The target is heme oxygenase from Hyphomonas.

Target sequence: MQTLRARLKAETAEDHARLDAMMSQHDLTTPEGLAVYLQINYLALTCLEPVITGHQDLPPPRLLLSEIRQDLSELGAPLPRWEDQPDPGQPHPLGLIYVIAGSSLGARFLYLQWQKAENPAVQNAGRYLSSLKAESDWNLFLGHASEIDADEAEILQIVRSARVGFKIFSSACAQLNRGLLGQSE

Starting minibinder sequence: MKKKKFNFTKFFVFFDDAIEDVVLKLFRLRDKSKDPEEIERLSDILLEIHEKYQTGDDDIEEIVKEALK

Folding the sequences together gives this model.
Amino acid sequence: MQTLRARLKAETAEDHARLDAMMSQHDLTTPEGLAVYLQINYLALTCLEPVITGHQDLPPPRLLLSEIRQDLSELGAPLPRWEDQPDPGQPHPLGLIYVIAGSSLGARFLYLQWQKAENPAVQNAGRYLSSLKAESDWNLFLGHASEIDADEAEILQIVRSARVGFKIFSSACAQLNRGLLGQSE
Amino acid sequence: MKKKKFNFTKFFVFFDDAIEDVVLKLFRLRDKSKDPEEIERLSDILLEIHEKYQTGDDDIEEIVKEALK
Repeated sequence: MQTLRARLKAETAEDHARLDAMMSQHDLTTPEGLAVYLQINYLALTCLEPVITGHQDLPPPRLLLSEIRQDLSELGAPLPRWEDQPDPGQPHPLGLIYVIAGSSLGARFLYLQWQKAENPAVQNAGRYLSSLKAESDWNLFLGHASEIDADEAEILQIVRSARVGFKIFSSACAQLNRGLLGQSE
Repeated sequence: MKKKKFNFTKFFVFFDDAIEDVVLKLFRLRDKSKDPEEIERLSDILLEIHEKYQTGDDDIEEIVKEALK
């Protein structure tokens, strides 16, 4: 019998790969690349916040929206707004928690990069990356995933909800990537 | 002298279970360390694992073995 964690990884692999390809265009050692990374996270997390909070049994990782805002201010970058905000519907919170907690592990590597940055503007914009609790957030997800007594219908709902989470991040990437192309001078 | 290029191409890093376990242990060791040289070494190893995993490089198991204390 496949674990929920294994089901999620296998059944969202394409969504994950697509999101990674979209993110590959940004150099996080520059102020511009770090700003776009933060803007993507801000859009995605503001979209998810109303539907992931309030579930007492499945609290989400901290979204750190205040830290993102402060970092963007430090970079002199605008706080982004959705041009066409996706509708997340009513997702199962565990699927969204998978996406958010999984992004924390990737962000730990970005944190290592940020610590090595020599540009002062980048050095001054580390509040989001330094505040992430990636190990504890991921272990919390794994605990929930191992303890949940879900039938196949609930597992499929969790998988669909993780796919919604990936799509919201990809939509944020798509919007920000369009903005960069339109700013050519 | 070439610096590693840290353009992360992966927003989500879902390692194989064995590699993930090693990565989490290395982060714990790094977070507990008070030795700046050990912190830097662990950081460099972690970044190399990430880079090799992103490219599908066959070296990743060798790098992981070298990282063990």

All structures and binding effects described here are computed predictions, not measurements.

## Round 1: F11M

The predicted binding outlook for F11M is positive. In the binder's N-terminal loop, Phe11 lies against target Leu19, Met23, Tyr37, Asn41, Ser103 and Phe169. Methionine keeps Met23, Tyr37 and Phe169 and reaches Ile40, although backbone hydrogen bonds to target Asp20 are lost. A flexible side chain may fit this largely hydrophobic pocket better than a rigid ring. This variant becomes the incumbent.

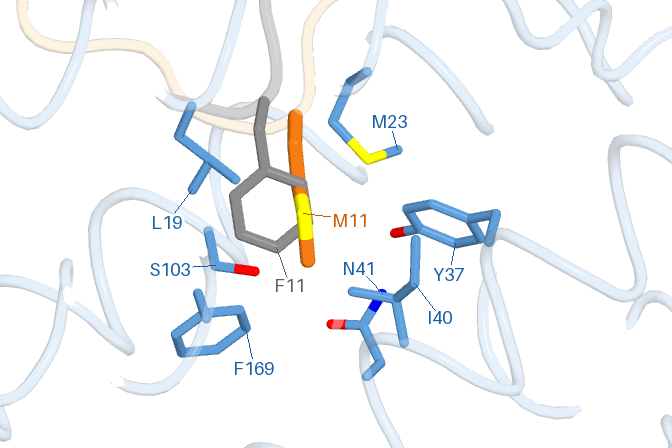
F11M, with the old side chain gray, the new one orange and target residues blue, including Met23, Tyr37, Ile40 and Phe169. In every panel, a dashed line is a polar contact in that particular model; the discussion ignores those that don't recur across predictions.

## Round 2: V13E

Modelled in the incumbent, V13E seems inconsequential for binding. Glutamate gives up the loop valine's contacts with target Gly106 and Phe109 but preserves the main-chain hydrogen bond to Gly102, suggesting that the backbone matters more here than the side chain. The incumbent is unchanged.

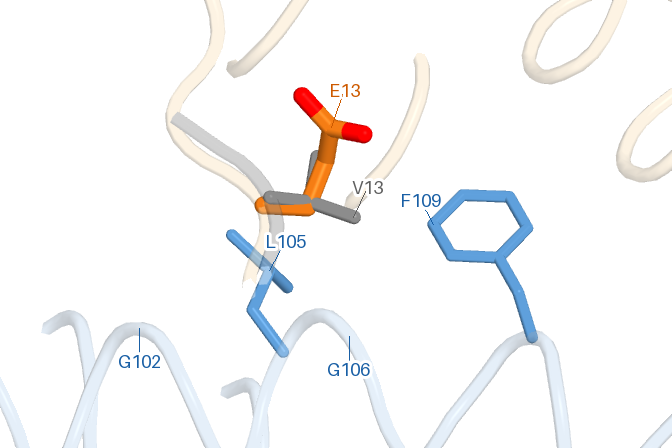
V13E beside target Gly102, Leu105, Gly106 and Phe109.

## Round 3: V13N

The V13N mutation is predicted to compromise affinity. Asparagine only grazes target Lys9, losing both the valine's packing and the hydrogen bond to target Gly102. Since the tolerated glutamate keeps that bond, a displaced backbone is a plausible cause. Val13 stays.

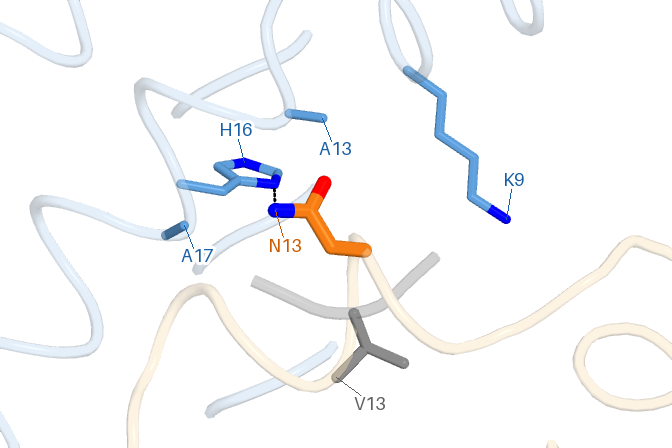
V13N, with the old binder superposed on the new pose, near target Lys9, Ala13, His16 and Ala17.

## Round 4: F8Y

The F8Y variant is expected to bind about as well as the incumbent. This loop residue trades contacts with target Leu28 and Gln113, including a backbone hydrogen bond to the latter, for contact with Ser24. The site appears to tolerate a more polar ring without rewarding it, and Phe8 is retained.

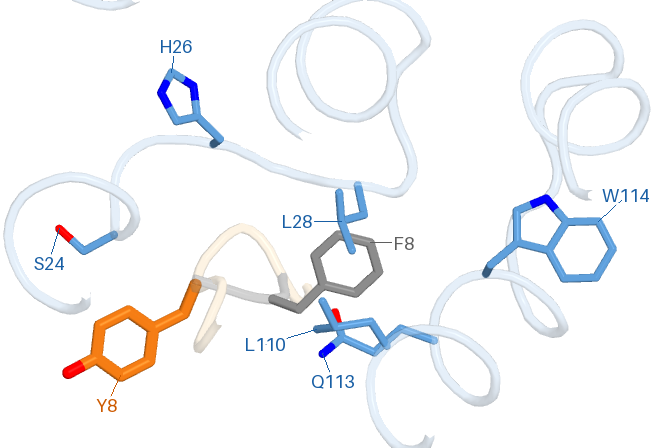
F8Y among target residues including Ser24, Leu28, Leu110 and Gln113.

## Round 5: N7S and F12Y

For N7S with F12Y, the computed binding outlook is negative. Binder loop position 7 is peripheral with either side chain. Binder Phe12 sits among target His16, Leu19, Val99, Gly102, Ser103, Phe166 and Phe169, of which tyrosine retains only His16, Leu19 and Ser103. Its hydroxyl may suit the nonpolar pocket poorly, though neither mutation is tested alone. Both are dropped.

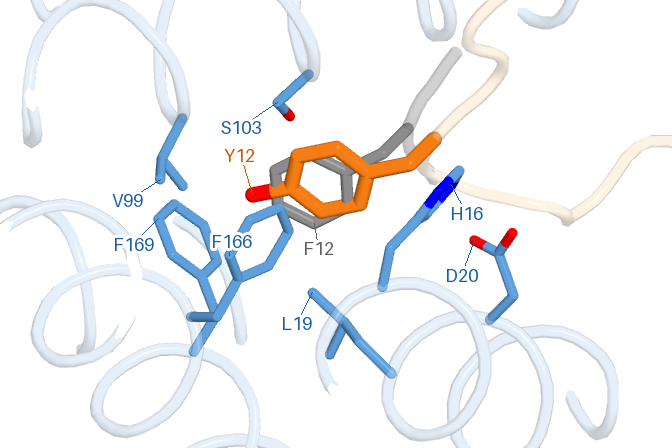
F12Y with target residues including His16, Leu19, Val99, Phe166 and Phe169.

## Round 6: S43F

In the prediction, S43F appears strongly unfavorable to binding. Ser43, in the binder's second helix, makes only glancing contact with target Leu112. A bulky ring might crowd the interface or disturb the binder's fold, but the variant cannot be placed reliably on the target, so the cause is unresolved. The incumbent stands.

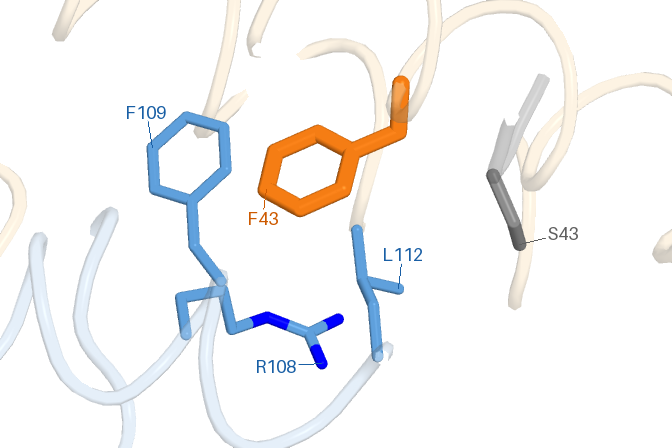
S43F, with the variant superposed on the earlier design's pose, near target Arg108, Phe109 and Leu112.

## Round 7: L46F

The L46F mutation lowers predicted affinity. Either side chain at this second-helix position rests against target Phe109 and Leu112. Elsewhere, binder Ile49 gains contact with Phe109 as Val23 loses it, and polar interactions are both gained and lost. These mixed changes do not clearly explain the result. Leu46 is kept.

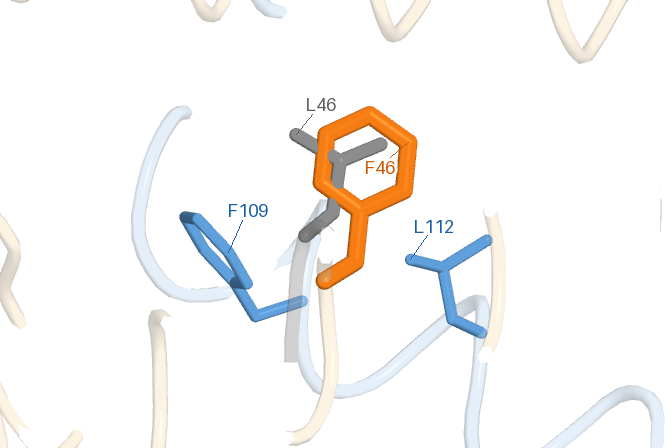
L46F beside target Phe109 and Leu112.

## Round 8: F15R and H50L

The variant carrying F15R and H50L is modelled as a weaker binder than the incumbent. Binder Phe15, in the loop, and His50, in the second helix, both touch target Phe109. Leucine maintains that contact, whereas arginine finds no stable partner, and the binder shifts on the target. Lost aromatic packing may contribute, but the mutations' effects cannot be separated. Neither is adopted.

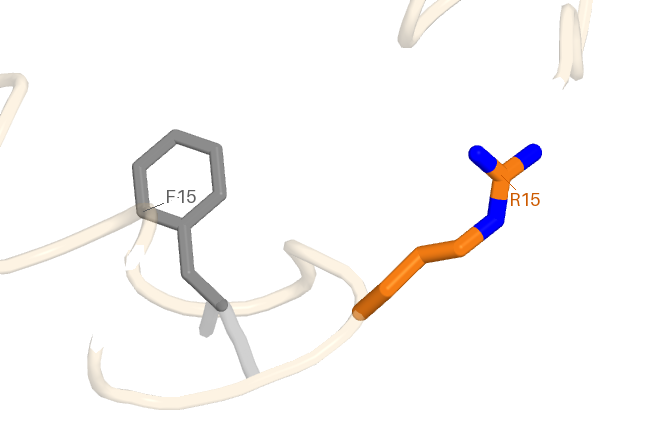
F15R, with the old binder superposed on the new pose and no target residue near enough to draw.

## Round 9: K10N and F14I

The predicted outlook for K10N with F14I is negative. In the binder loop, Lys10 lies against target Asp20, while asparagine merely brushes Gly106. Binder Phe14 fills a site lined by target Lys9, His16, Tyr98, Gly102, Trp138 and Phe166; isoleucine makes only a backbone hydrogen bond to Lys9. Either loss could matter, and the pair is discarded.

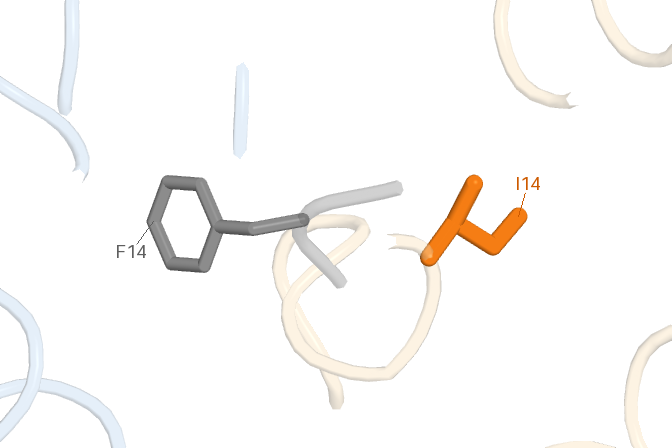
F14I, with the old binder overlaid on the new pose and no target residue within drawing range.

## Round 10: F14V

Placed alone in the incumbent, F14V seems unfavorable to predicted binding. Valine touches only target Lys9 and is probably too short to reach the aromatic wall formed by target Tyr98, Trp138 and Phe166. Phe14 remains.

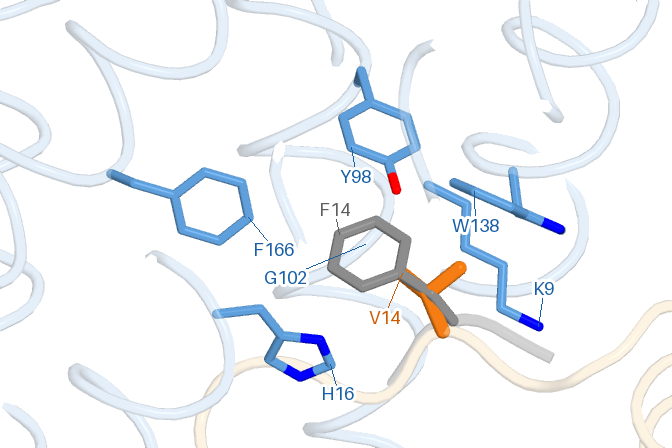
F14V with target Lys9, His16, Tyr98, Gly102, Trp138 and Phe166.

## Round 11: F12H and R30F

Together, F12H and R30F are expected to compromise affinity. Histidine hydrogen-bonds to the backbone of target Val99 but loses nonpolar contact with Leu19, Val99 and Phe169. In the binder's first helix, replacing Arg30 removes a positive charge close to target Arg108 and adds contact with Tyr111, but sacrifices a hydrogen bond to Gln115. Either exchange could be responsible, and neither is carried forward.

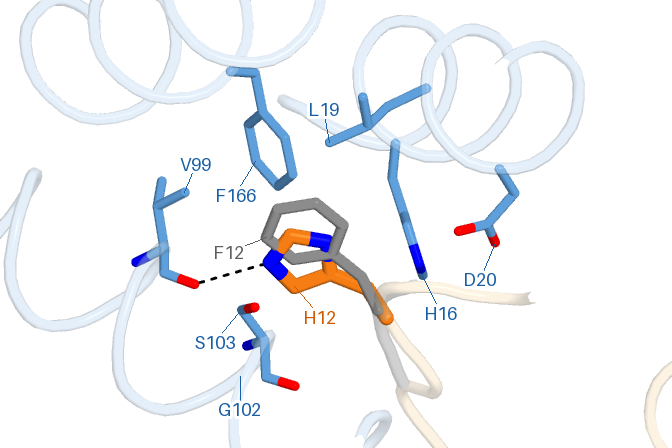
F12H among target residues including His16, Leu19, Val99 and Phe166.

## Round 12: M11F and R30L

The variant with M11F and R30L is computed to bind more weakly than the incumbent. The restored Phe11 regains target Leu19 and Asn41 but loses Ile40. Binder Leu30 only skims target Arg108 and Leu112, without the hydrogen bond to Gln115. Round 1 suggests that the reversion contributes, while the share of R30L is unknown. Met11 and Arg30 stay.

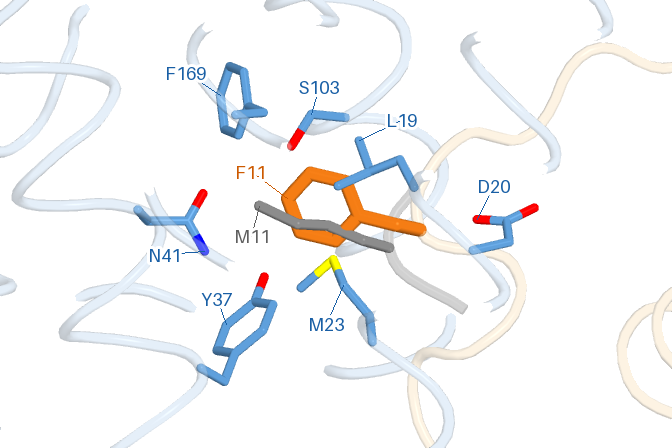
M11F with target residues including Leu19, Met23, Tyr37, Asn41 and Phe169.

## Round 13: D16S

The modelled binding outlook for D16S is negative. Asp16, at the end of the binder loop, forms a salt bridge with target Lys9. The short, neutral serine scarcely reaches that lysine, making the lost charge pair a likely cause. The mutation is set aside.

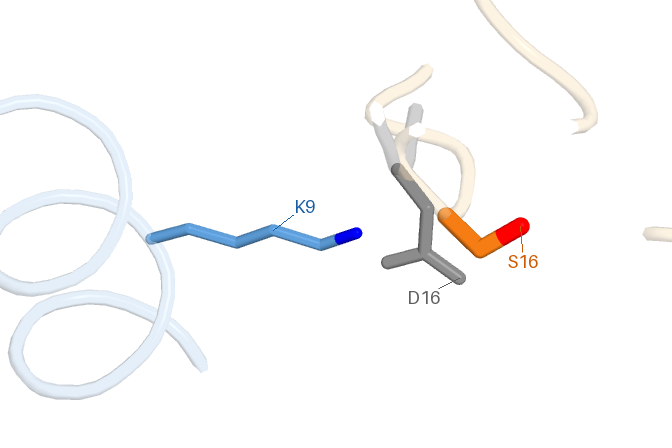
D16S beside target Lys9.

## Round 14: D16Q

D16Q also appears unfavorable to binding when modelled in the incumbent. Glutamine is longer than serine and can form hydrogen bonds, yet it too makes only marginal contact with target Lys9. Negative charge, rather than polarity alone, seems to be what counts, and Asp16 is retained.

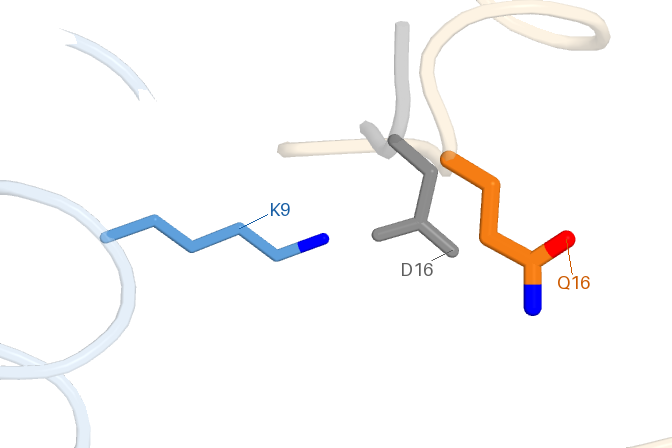
D16Q beside target Lys9.

## Round 15: F14M

The F14M mutation reduces computed affinity. Methionine lies against target Ala13 and His16, leaving Tyr98, Trp138 and Phe166 unengaged. Taken with the valine result, this suggests that the site prefers a broad aromatic ring to other hydrophobic shapes. The incumbent keeps Phe14.

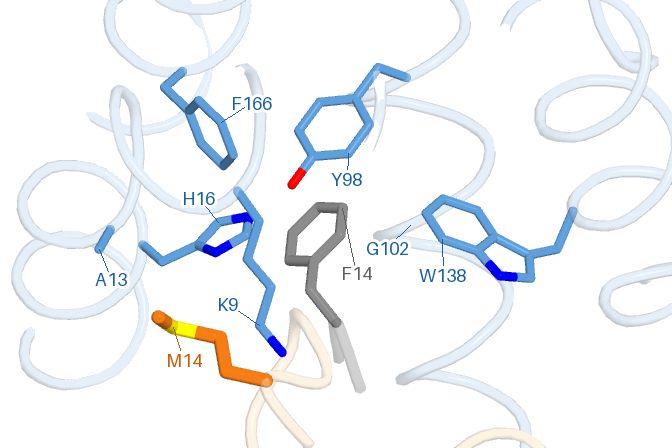
F14M among target residues including Ala13, His16, Tyr98, Trp138 and Phe166.

## Round 16: T9N and E20M

The variant with T9N and E20M is predicted to be a stronger binder than the incumbent. Binder loop position 9 touches target Ser24 before and after. In the first helix, Met20 gives up glutamate's salt bridge to target Arg5 and hydrogen bond to Trp138, but stays against Trp138 and adds Leu105, which binder Phe27 now also contacts. A more continuous hydrophobic patch may outweigh the polar losses, although neither mutation is isolated. Both are carried forward.

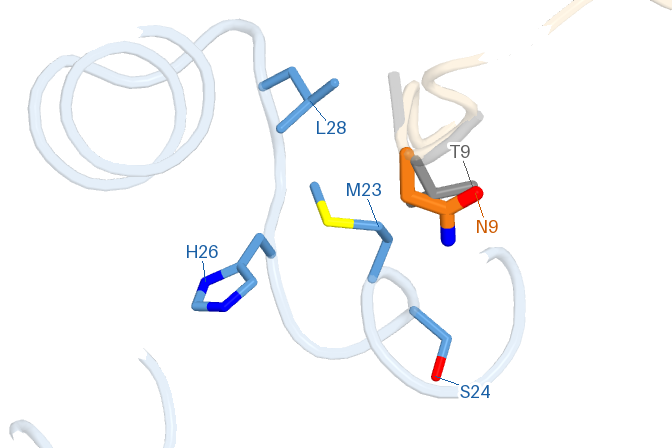
T9N near target Met23, Ser24, His26 and Leu28.

## Final design and target preferences

The best design carries T9N, F11M and E20M, and is predicted to bind far better than the starting design.

Final sequence: MKKKKFNFNKMFVFFDDAIMDVVLKLFRLRDKSKDPEEIERLSDILLEIHEKYQTGDDDIEEIVKEALK

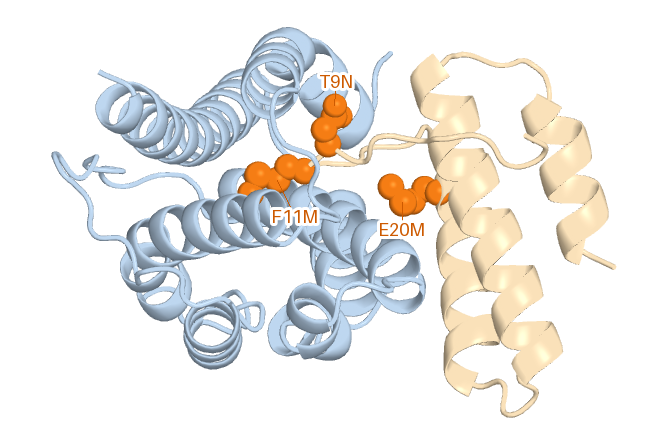
The final complex, with the target pale blue, the binder pale orange and side chains that differ from the start as orange spheres.

The predictions favor a binder loop that fills the target's hydrophobic pockets, with flexible methionine at position 11 and phenylalanine at 14. Phenylalanine also appears preferable at 12 and 15, on the evidence of paired mutations only. Position 16 favors an acidic partner for target Lys9. Position 13 accepts valine or glutamate, which both preserve the backbone bond to target Gly102, and position 8 accepts phenylalanine or tyrosine. The backbone bond from binder Phe8 to target Gln113 is a poor guide, since it disappears in better, neutral and worse variants alike.

On the binder helices, nonpolar Met20, Val23, Phe27 and Leu46 cover a surface formed by target Leu105, Phe109, Leu112 and Trp138, with Met20 tested only alongside Asn9. Binder Asp17, Arg28, Asp31 and Asp44 add salt bridges whose importance is untested. The predictions argue against aliphatic residues at 14, neutral residues at 16, asparagine at 13, and phenylalanine at 46 or, above all, at 43.